Mutating a minibinder against a Sphaerobacter DinB-like protein

The target, a DinB-like domain-containing protein from Sphaerobacter: MPSEREELLERLLQYPDRVARIIEPQPVEVLRRAGPDGGWGAVEILAHLRDWDEVNLDRVRRMLEEDNPNLENFDTDFWAIERDYHAQDPRKALAAFREIRGRLVRLLSSLNEADWERRGRHPVWGEITLASFVRRIEDHDQEYLRALKDVLS

The starting binder, 67 residues long: TKETILEFIEILNKRGVLTEKKFRRNKFAYYREFKSFLKENGVEFTEEVFEEFKKLVEKVIEKNDKQ

This is the structural model for those sequences.
């Protein structure tokens, strides 16, 4: 019987497939439409998932390698403008996200029990464990899956 | 610089778009216009400049929404 942690990691690994099933039937012009109220559309959401998973991977590595590191926060609206998310290729963004998520889950799957108790200082949540941080990755996944469905409905 | 930021904000304000409803409806388009305006004026688009812009825009929106 897989543990709760093993089930969480499997859900994290499968998440890009859930995203792919939503976006793959859509033409690129639909994926580039602005979201409701001028917010992010699908391409911005996909680029965000890619870039934020790089942050997630870096944060996990730092919590494993450093003693209670200060985890930096980032202005994702700035990234959206500076990196021209609206003009990117949504299918390339999804492919990059899938690759990074695979690396993240592979790393997490290699960890022993002591690793999961390692800590970092989050700018909003304060001191957190690696285990708690990873559960928050899933919360973020669920939020953005809902957002993606909303902007494509 | 701050002078360039304020100049762009005045352009938006004269268009009548600096209210919560109107600005929010096109927020990322105005952010892109801001980046282009900075480029035209030789100012680098950085996190610090963007943060200052957001603070100043919010103050103008709050003032306009109270009228």
């Amino acid at each position: 019987m897989p543990s709760e942690r093993e089930e969480l990691l499997e859900r994290l690994l499968q998440y890009p497939d859930r995203v792919a099933r939503i976006i793959e039937p859509q033409p690129v012009e639909v994926l580039r439409r602005a979201g409701p109220d001028g917010g992010w559309g699908a391409v911005e959401i996909l680029a965000h998932l890619r870039d934020w998973d790089e942050v997630n991977l870096d944060r996990v590595r730092r919590m494993l390698e450093e003693d209670n590191p200060n985890l930096e926060n980032f202005d994702t609206d700035f990234w959206a403008i500076e990196r021209d998310y609206h003009a990117q290729d949504p299918r390339k963004a999804l492919a990059a996200f899938r690759e990074i998520r695979g690396r993240l889950v592979r790393l997490l799957s290699s960890l022993n029990e002591a690793d999961w108790e390692r800590r970092g200082r989050h700018p909003v949540w304060g001191e957190i464990t690696l285990a708690s941080f990873v559960r928050r990755i899933e919360d973020h996944d669920q939020e953005y899956l809902r957002a993606l469905k909303d902007v494509l409905s | 610089t701050k002078e360039t930021i304020l100049e762009f904000i005045e352009i938006l304000n004269k268009r009548g778009v600096l209210t919560e409803k109107k600005f929010r409806r096109n927020k990322f388009a105005y952010y892109r216009e801001f980046k282009s305006f900075l480029k035209e004026n030789g100012v680098e688009f950085t996190e610090e400049v963007f943060e200052e812009f957001k603070k100043l825009v919010e103050k103008v929106i709050e003032k306009n929404d109270k009228q």

The site on the target has a helical stretch, with hydrophobic Phe78 and Ile81 among acidic Asp75, Asp77, Glu82 and Asp84, and a loop running from Asp37 through Gly38 and Gly39 to Trp40. From the binder's second helix, Phe28, Tyr31 and Lys35 meet target Ile81, and Phe28 also reaches the loop. Binder Phe45, in a connecting loop, and Glu47 and Phe50, in the third helix, gather around target Phe78. Every structure and binding outcome described here is a computational prediction, not a measurement.

Each mutant is made from the running best, initially the starting binder, and compared with it. Mutations always refer to the binder.

1. R24G/F50H/K54D ranks far worse. In the third helix, Phe50 lies against target Asp75, Asp77 and Phe78, while Lys54 forms a salt bridge with Asp75. His50 keeps only Asp77 and Phe78, and Asp54 makes no lasting contact. Position 24 just grazes the target loop either way. A more polar ring and a negative charge facing an acidic patch are both plausible costs, as is a helix-weakening glycine, but this mutant cannot separate them.

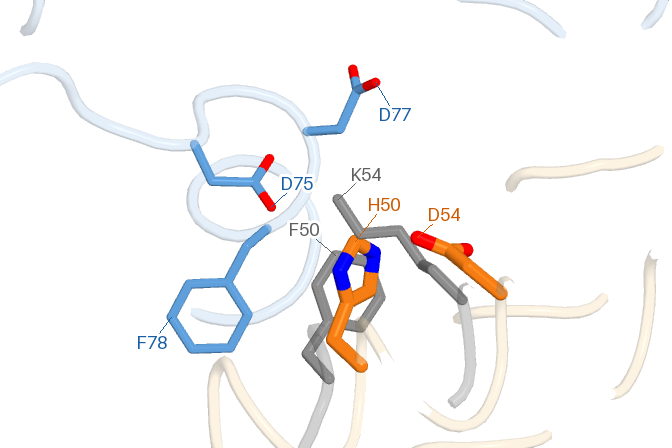
F50H and K54D near target Asp75, Asp77 and Phe78, with old side chains in gray, new ones in orange and target residues in blue. Each close-up shows one of several predicted models, with close polar atoms joined by dashes; some don't hold up in repeat predictions, and the text doesn't count them.

2. Y31F leaves computed binding about level, and Tyr31 stays. This second-helix residue rests against target Ile81. Phenylalanine keeps that contact and also reaches Asp77. The tyrosine hydroxyl therefore seems dispensable, as might be expected when the partner is a hydrocarbon side chain.

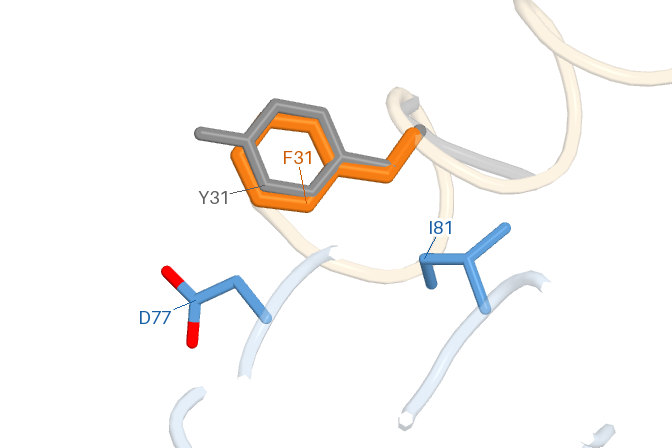
Y31F beside target Asp77 and Ile81.

3. F45M/T46D/F50V underperforms badly in silico. Binder Phe45 spans target Phe78, Ile81 and Glu82, but Met45 and Val50 each retain only Phe78, and Asp46 loses the threonine's faint touch on it. The binder shifts: its Lys27 finds target Asp75 and Asp77, while its Tyr31 leaves Ile81, Arg32 leaves His86 and Lys35 loses a backbone hydrogen bond to Ile81. The broad phenyl rings may be what holds the binder in register, though the added acid could also contribute.

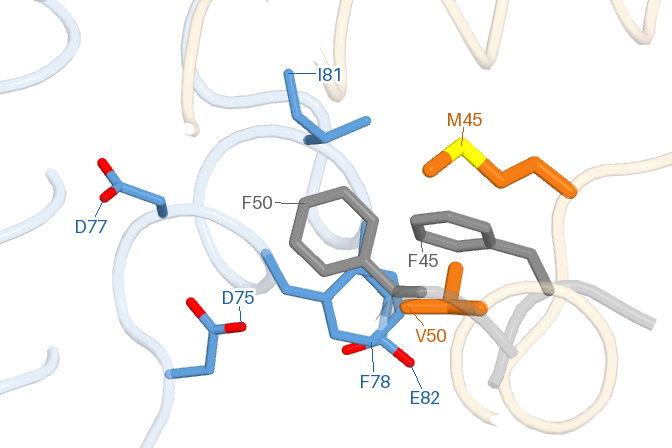
F45M and F50V with target Asp75, Asp77, Phe78, Ile81 and Glu82.

4. R24G/Y31W/T46V is less likely to bind, by the model. Trp31 touches target Asp77 as well as Ile81, and positions 24 and 46 remain marginal to the interface. Elsewhere, binder Arg25 gains target Asp37 and binder Phe50 loses Asp75. These modest changes do not clearly explain the drop. The bulky indole or the glycine within the second helix could be responsible.

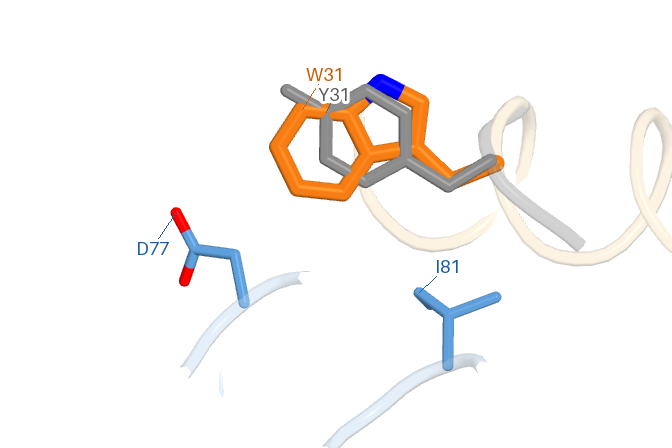
Y31W next to target Asp77 and Ile81.

5. E7A/F28M/K54Q ranks about the same and is not kept. Position 7, in the first helix, is away from the interface. Met28 preserves the phenylalanine's contacts with target Gly39, Trp40 and Ile81, loses Asp77 and makes a backbone hydrogen bond to Gly38. Gln54 gives up the salt bridge to target Asp75, but binder Glu51 also ceases to sit near that like charge. Gains and losses may cancel. In this combination, at least, neither a ring at 28 nor a positive charge at 54 is essential.

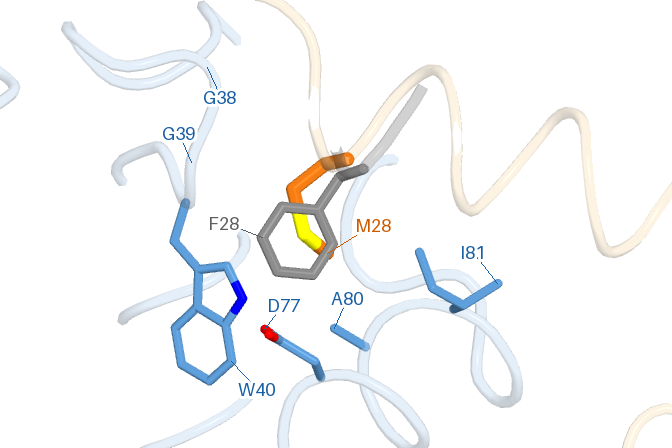
F28M among target Gly38, Gly39, Trp40, Asp77, Ala80 and Ile81.

6. With Y31L, computed binding goes up, and this mutant becomes the running best. Leucine meets target Ile81 just as tyrosine does, so the contacts alone do not explain the gain. Since phenylalanine made no difference here, removing the hydroxyl is unlikely to be the reason. A compact aliphatic side chain that favors helices may simply fit against the isoleucine better than a flat ring.

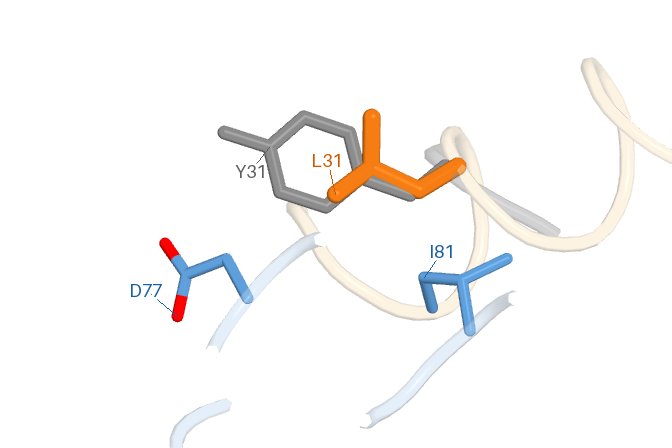
Y31L with target Asp77 and Ile81.

7. F50H, made on the Leu31 design, ranks worse. Histidine still lies against target Asp77 and Phe78, and replaces the phenyl ring's close packing against Asp75 with a hydrogen bond. That bond apparently fails to repay the loss of a larger nonpolar surface, perhaps because water already serves the aspartate well. This single mutation suggests that His50 accounts for some of the decline in mutant 1.

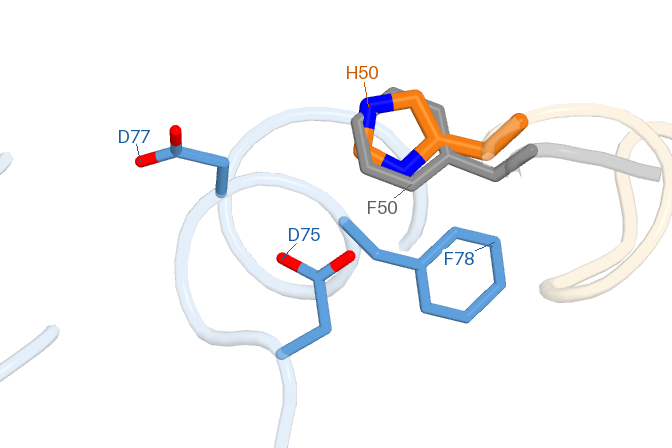
F50H against target Asp75, Asp77 and Phe78.

8. N26K makes no appreciable difference in silico, so the running best stands. Asn26, in the second helix, has no lasting contact with the target, and the longer lysine merely brushes Gly38. A positive charge should suit this acidic surface, but here it finds no partner.

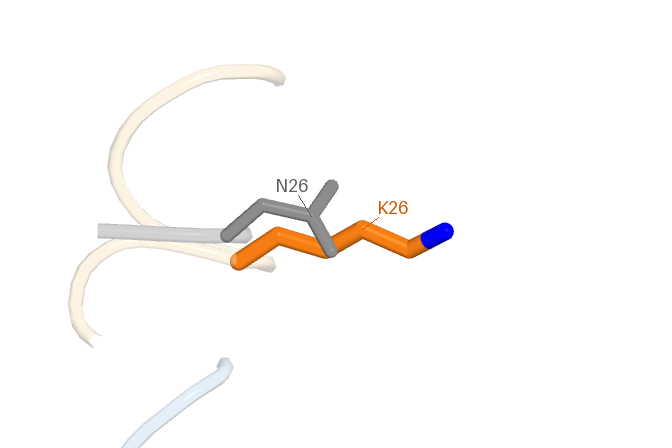
N26K, with no target residue close enough to be drawn.

9. F28Y is about as likely to bind as the running best, by the model, and is not adopted. The ring keeps target Gly39, Trp40 and Ile81, exchanges Asp77 for Ala80 and Glu44, and forms a hydrogen bond to Glu44, for which the new hydroxyl is a natural donor. Binder Arg25 and Arg32 also pick up target Asp37 and Ile81, respectively. A fuller set of contacts does not by itself guarantee a better rank.

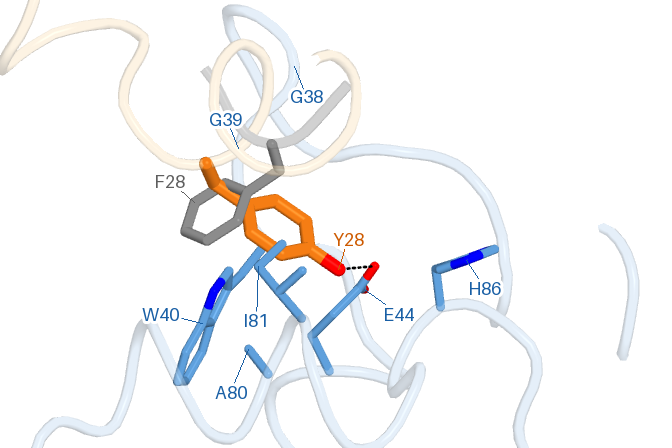
F28Y with target Gly39, Trp40, Glu44, Ala80 and Ile81.

10. Computed binding is essentially unchanged by N41H, and Asn41 is retained. Neither asparagine nor histidine at this second-helix position engages the target. Exchanging one polar side chain for another outside the interface would be expected to matter little.

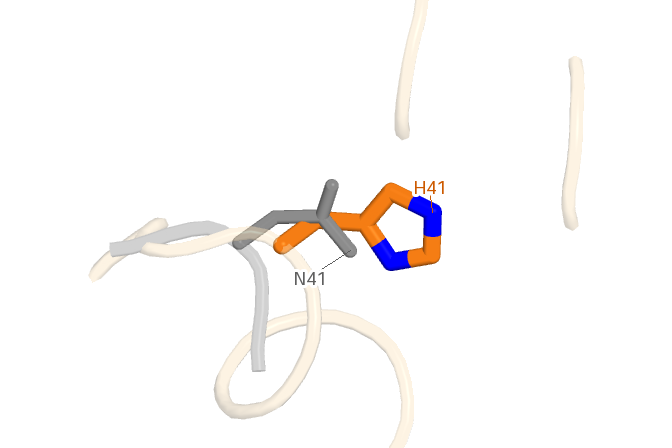
N41H, shown without target residues because none is near enough.

11. E47M ranks level with the running best, which keeps Glu47. The glutamate, in the third helix, leans on target Phe78, and methionine does the same while also touching Asp75. Both have long, flexible side chains, so the contact may need only their methylene groups. Removing this negative charge brings no evident benefit.

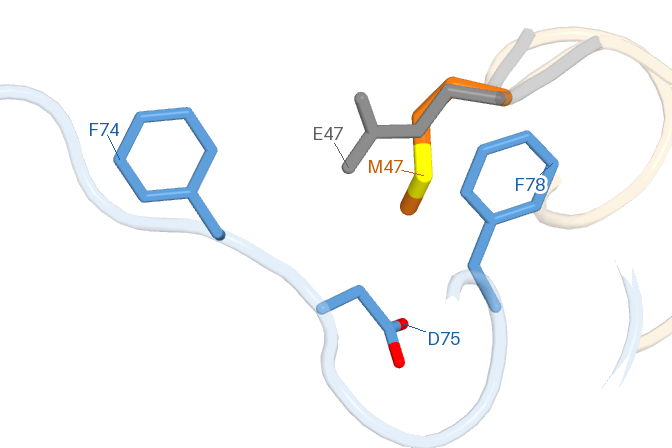
E47M near target Phe74, Asp75 and Phe78.

12. F45I/F50L/E51I sends computed binding sharply down. The model cannot place this mutant reliably, so its new contacts are unknown. The mutations remove both rings that flank target Phe78, together with a glutamate unfavorably close to target Asp75. As in mutant 3, the result suggests that hydrophobic character alone cannot substitute for the size and shape of the phenylalanine pair, although Ile51 may share the blame.

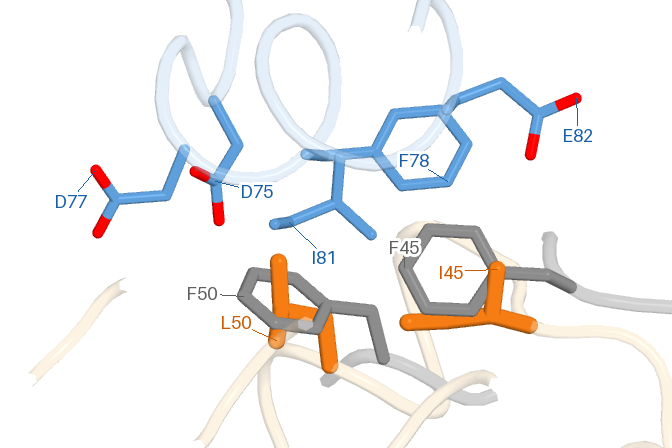
F45I and F50L with target Asp75, Asp77, Phe78, Ile81 and Glu82.

13. T19D/N26K/F28Y outperforms the Leu31 design in silico and takes over as the running best. Tyr28 again hydrogen-bonds to target Glu44, and Lys26 now lies against Asp37. Binder Arg25, Ala29 and Arg32 gain contacts with target Asp37, Gly38 and Ile81, respectively. Asp19 sits in a binder loop and, like the threonine before it, stays clear of the target. N26K and F28Y were each neutral alone, so they may cooperate in seating the second helix against the target loop, or Asp19 may help indirectly.

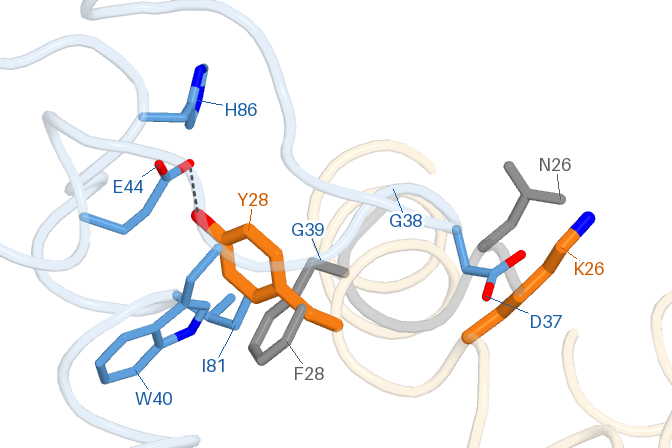
F28Y and N26K with target Asp37, Gly38, Gly39, Trp40, Glu44 and Ile81.

14. Y28W/E51H/K54S is much less likely to bind, by the model. Tryptophan keeps target Gly39, Trp40 and Ile81, but trades Ala80 and the Glu44 hydrogen bond for contact with Asp77. Binder Lys26, Ala29 and Arg32 lose their recently gained contacts. In the third helix, His51 and Ser54 both lose touch with the target, so the salt bridge to Asp75 goes, and binder Glu47 now sits near that like charge. Since mutant 5 tolerated losing the bridge, its absence is probably not the whole explanation.

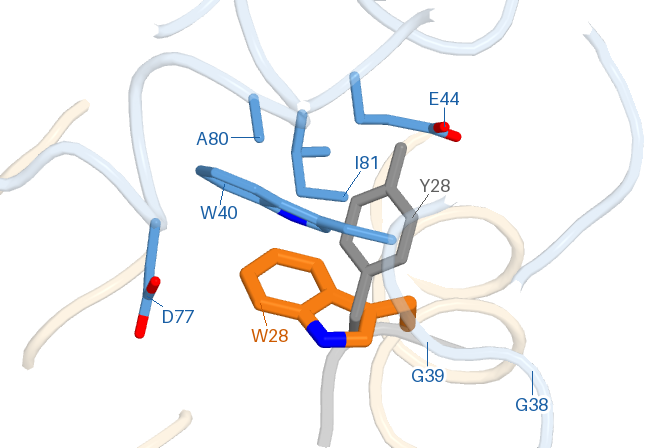
Y28W among target Gly39, Trp40, Glu44, Asp77, Ala80 and Ile81.

15. The reversion Y28F ranks worse. Without the hydroxyl, the ring loses target Glu44 and Ala80 and returns to Asp77. Binder Arg25 and Lys26 also part from target Asp37, and Ala29 from Gly38. This isolates a contribution from Tyr28 when Asp19 and Lys26 are present, possibly because its hydrogen bond positions the neighboring residues against the loop. Compare mutant 9: the value of a side chain can depend on the surrounding sequence.

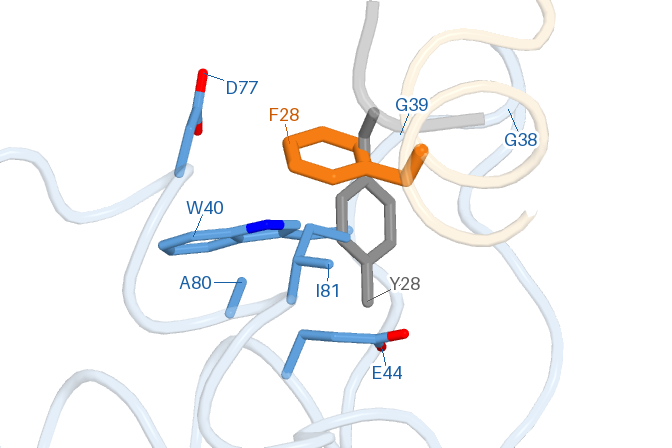
Y28F with target Gly39, Trp40, Glu44, Asp77, Ala80 and Ile81.

16. L31R underperforms by a wide margin in silico. Leu31 covers target Ile81, whereas the arginine mutant yields no trustworthy binding arrangement from which to read contacts. The likely problem is a long, charged side chain pressed against a nonpolar one. The acidic residues nearby evidently do not make every position suitable for a positive charge.

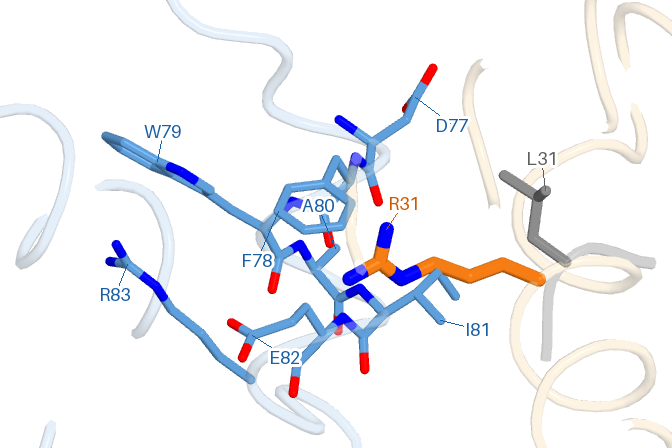
L31R laid onto the earlier design's pose, near target Asp77, Phe78, Ala80, Ile81 and Glu82.

17. Computed binding falls steeply with R25N/A29L/R32H, all in the second helix. Asn25 loses the arginine's salt bridge to target Asp37 and only skims the loop. Leu29 fails to keep the alanine's contact with Gly38, perhaps being too large for so close an approach. His32 still meets target Ile81 and His86 but lacks the arginine's hydrogen bond to His86. The binder's Lys26–Asp37 contact and Tyr28–Glu44 hydrogen bond disappear too. Much of this edge of the interface loosens, and no single mutation can be held responsible.

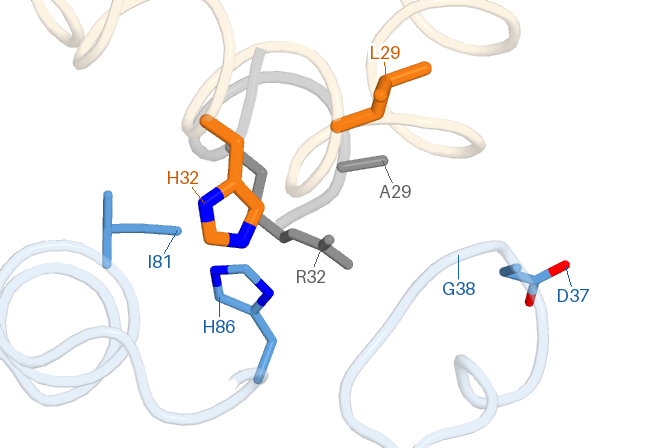
A29L and R32H with target Asp37, Gly38, Ile81 and His86.

The best design overall is mutant 13, which carries T19D/N26K/F28Y/Y31L, ranks far better than the starting binder and has a confidently predicted interface: TKETILEFIEILNKRGVLDEKKFRRKKYAYLREFKSFLKENGVEFTEEVFEEFKKLVEKVIEKNDKQ

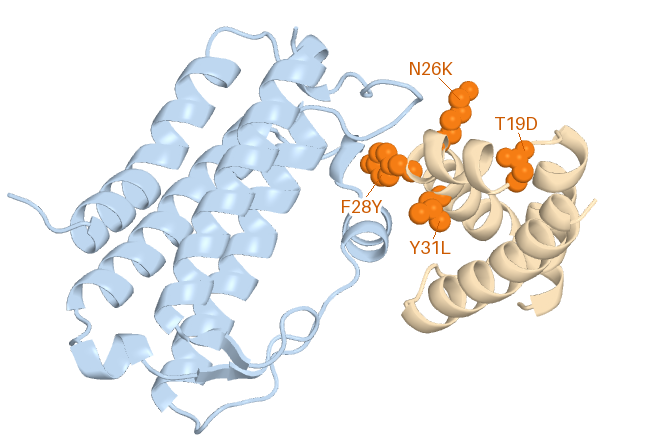
The whole final complex, with the target in pale blue, the binder in pale orange and side chains that differ from the start as orange spheres.

The predictions favor a binder that covers target Phe78 and Ile81 with well-fitted nonpolar side chains. That means phenylalanine at binder positions 45 and 50, with the evidence isolated only for 50, and leucine at 31. At 28 they favor tyrosine, lying along the target's Gly39 and Trp40 and hydrogen-bonding to Glu44, at least in the company of Asp19 and Lys26. A small alanine at 29 sits against target Gly38.

Around this core, the favored design offers basic side chains to the target's polar rim: Arg25 and Lys26 to Asp37, Lys27 to Asp77, Arg32 to His86, Lys35 to Asp84 and the backbone of Ile81 and Glu82, and Lys54 to Asp75. Their individual worth is less certain, and positions 7, 41, 47 and 54 each tolerate a substitution. The predictions argue against arginine at 31, histidine at 50, replacing both phenylalanines around target Phe78 with aliphatic residues, and changing Arg25, Ala29 and Arg32 together. Tryptophan at 28 or 31, glycine at 24 and aspartate at 54 also call for caution, although each appears only alongside other mutations.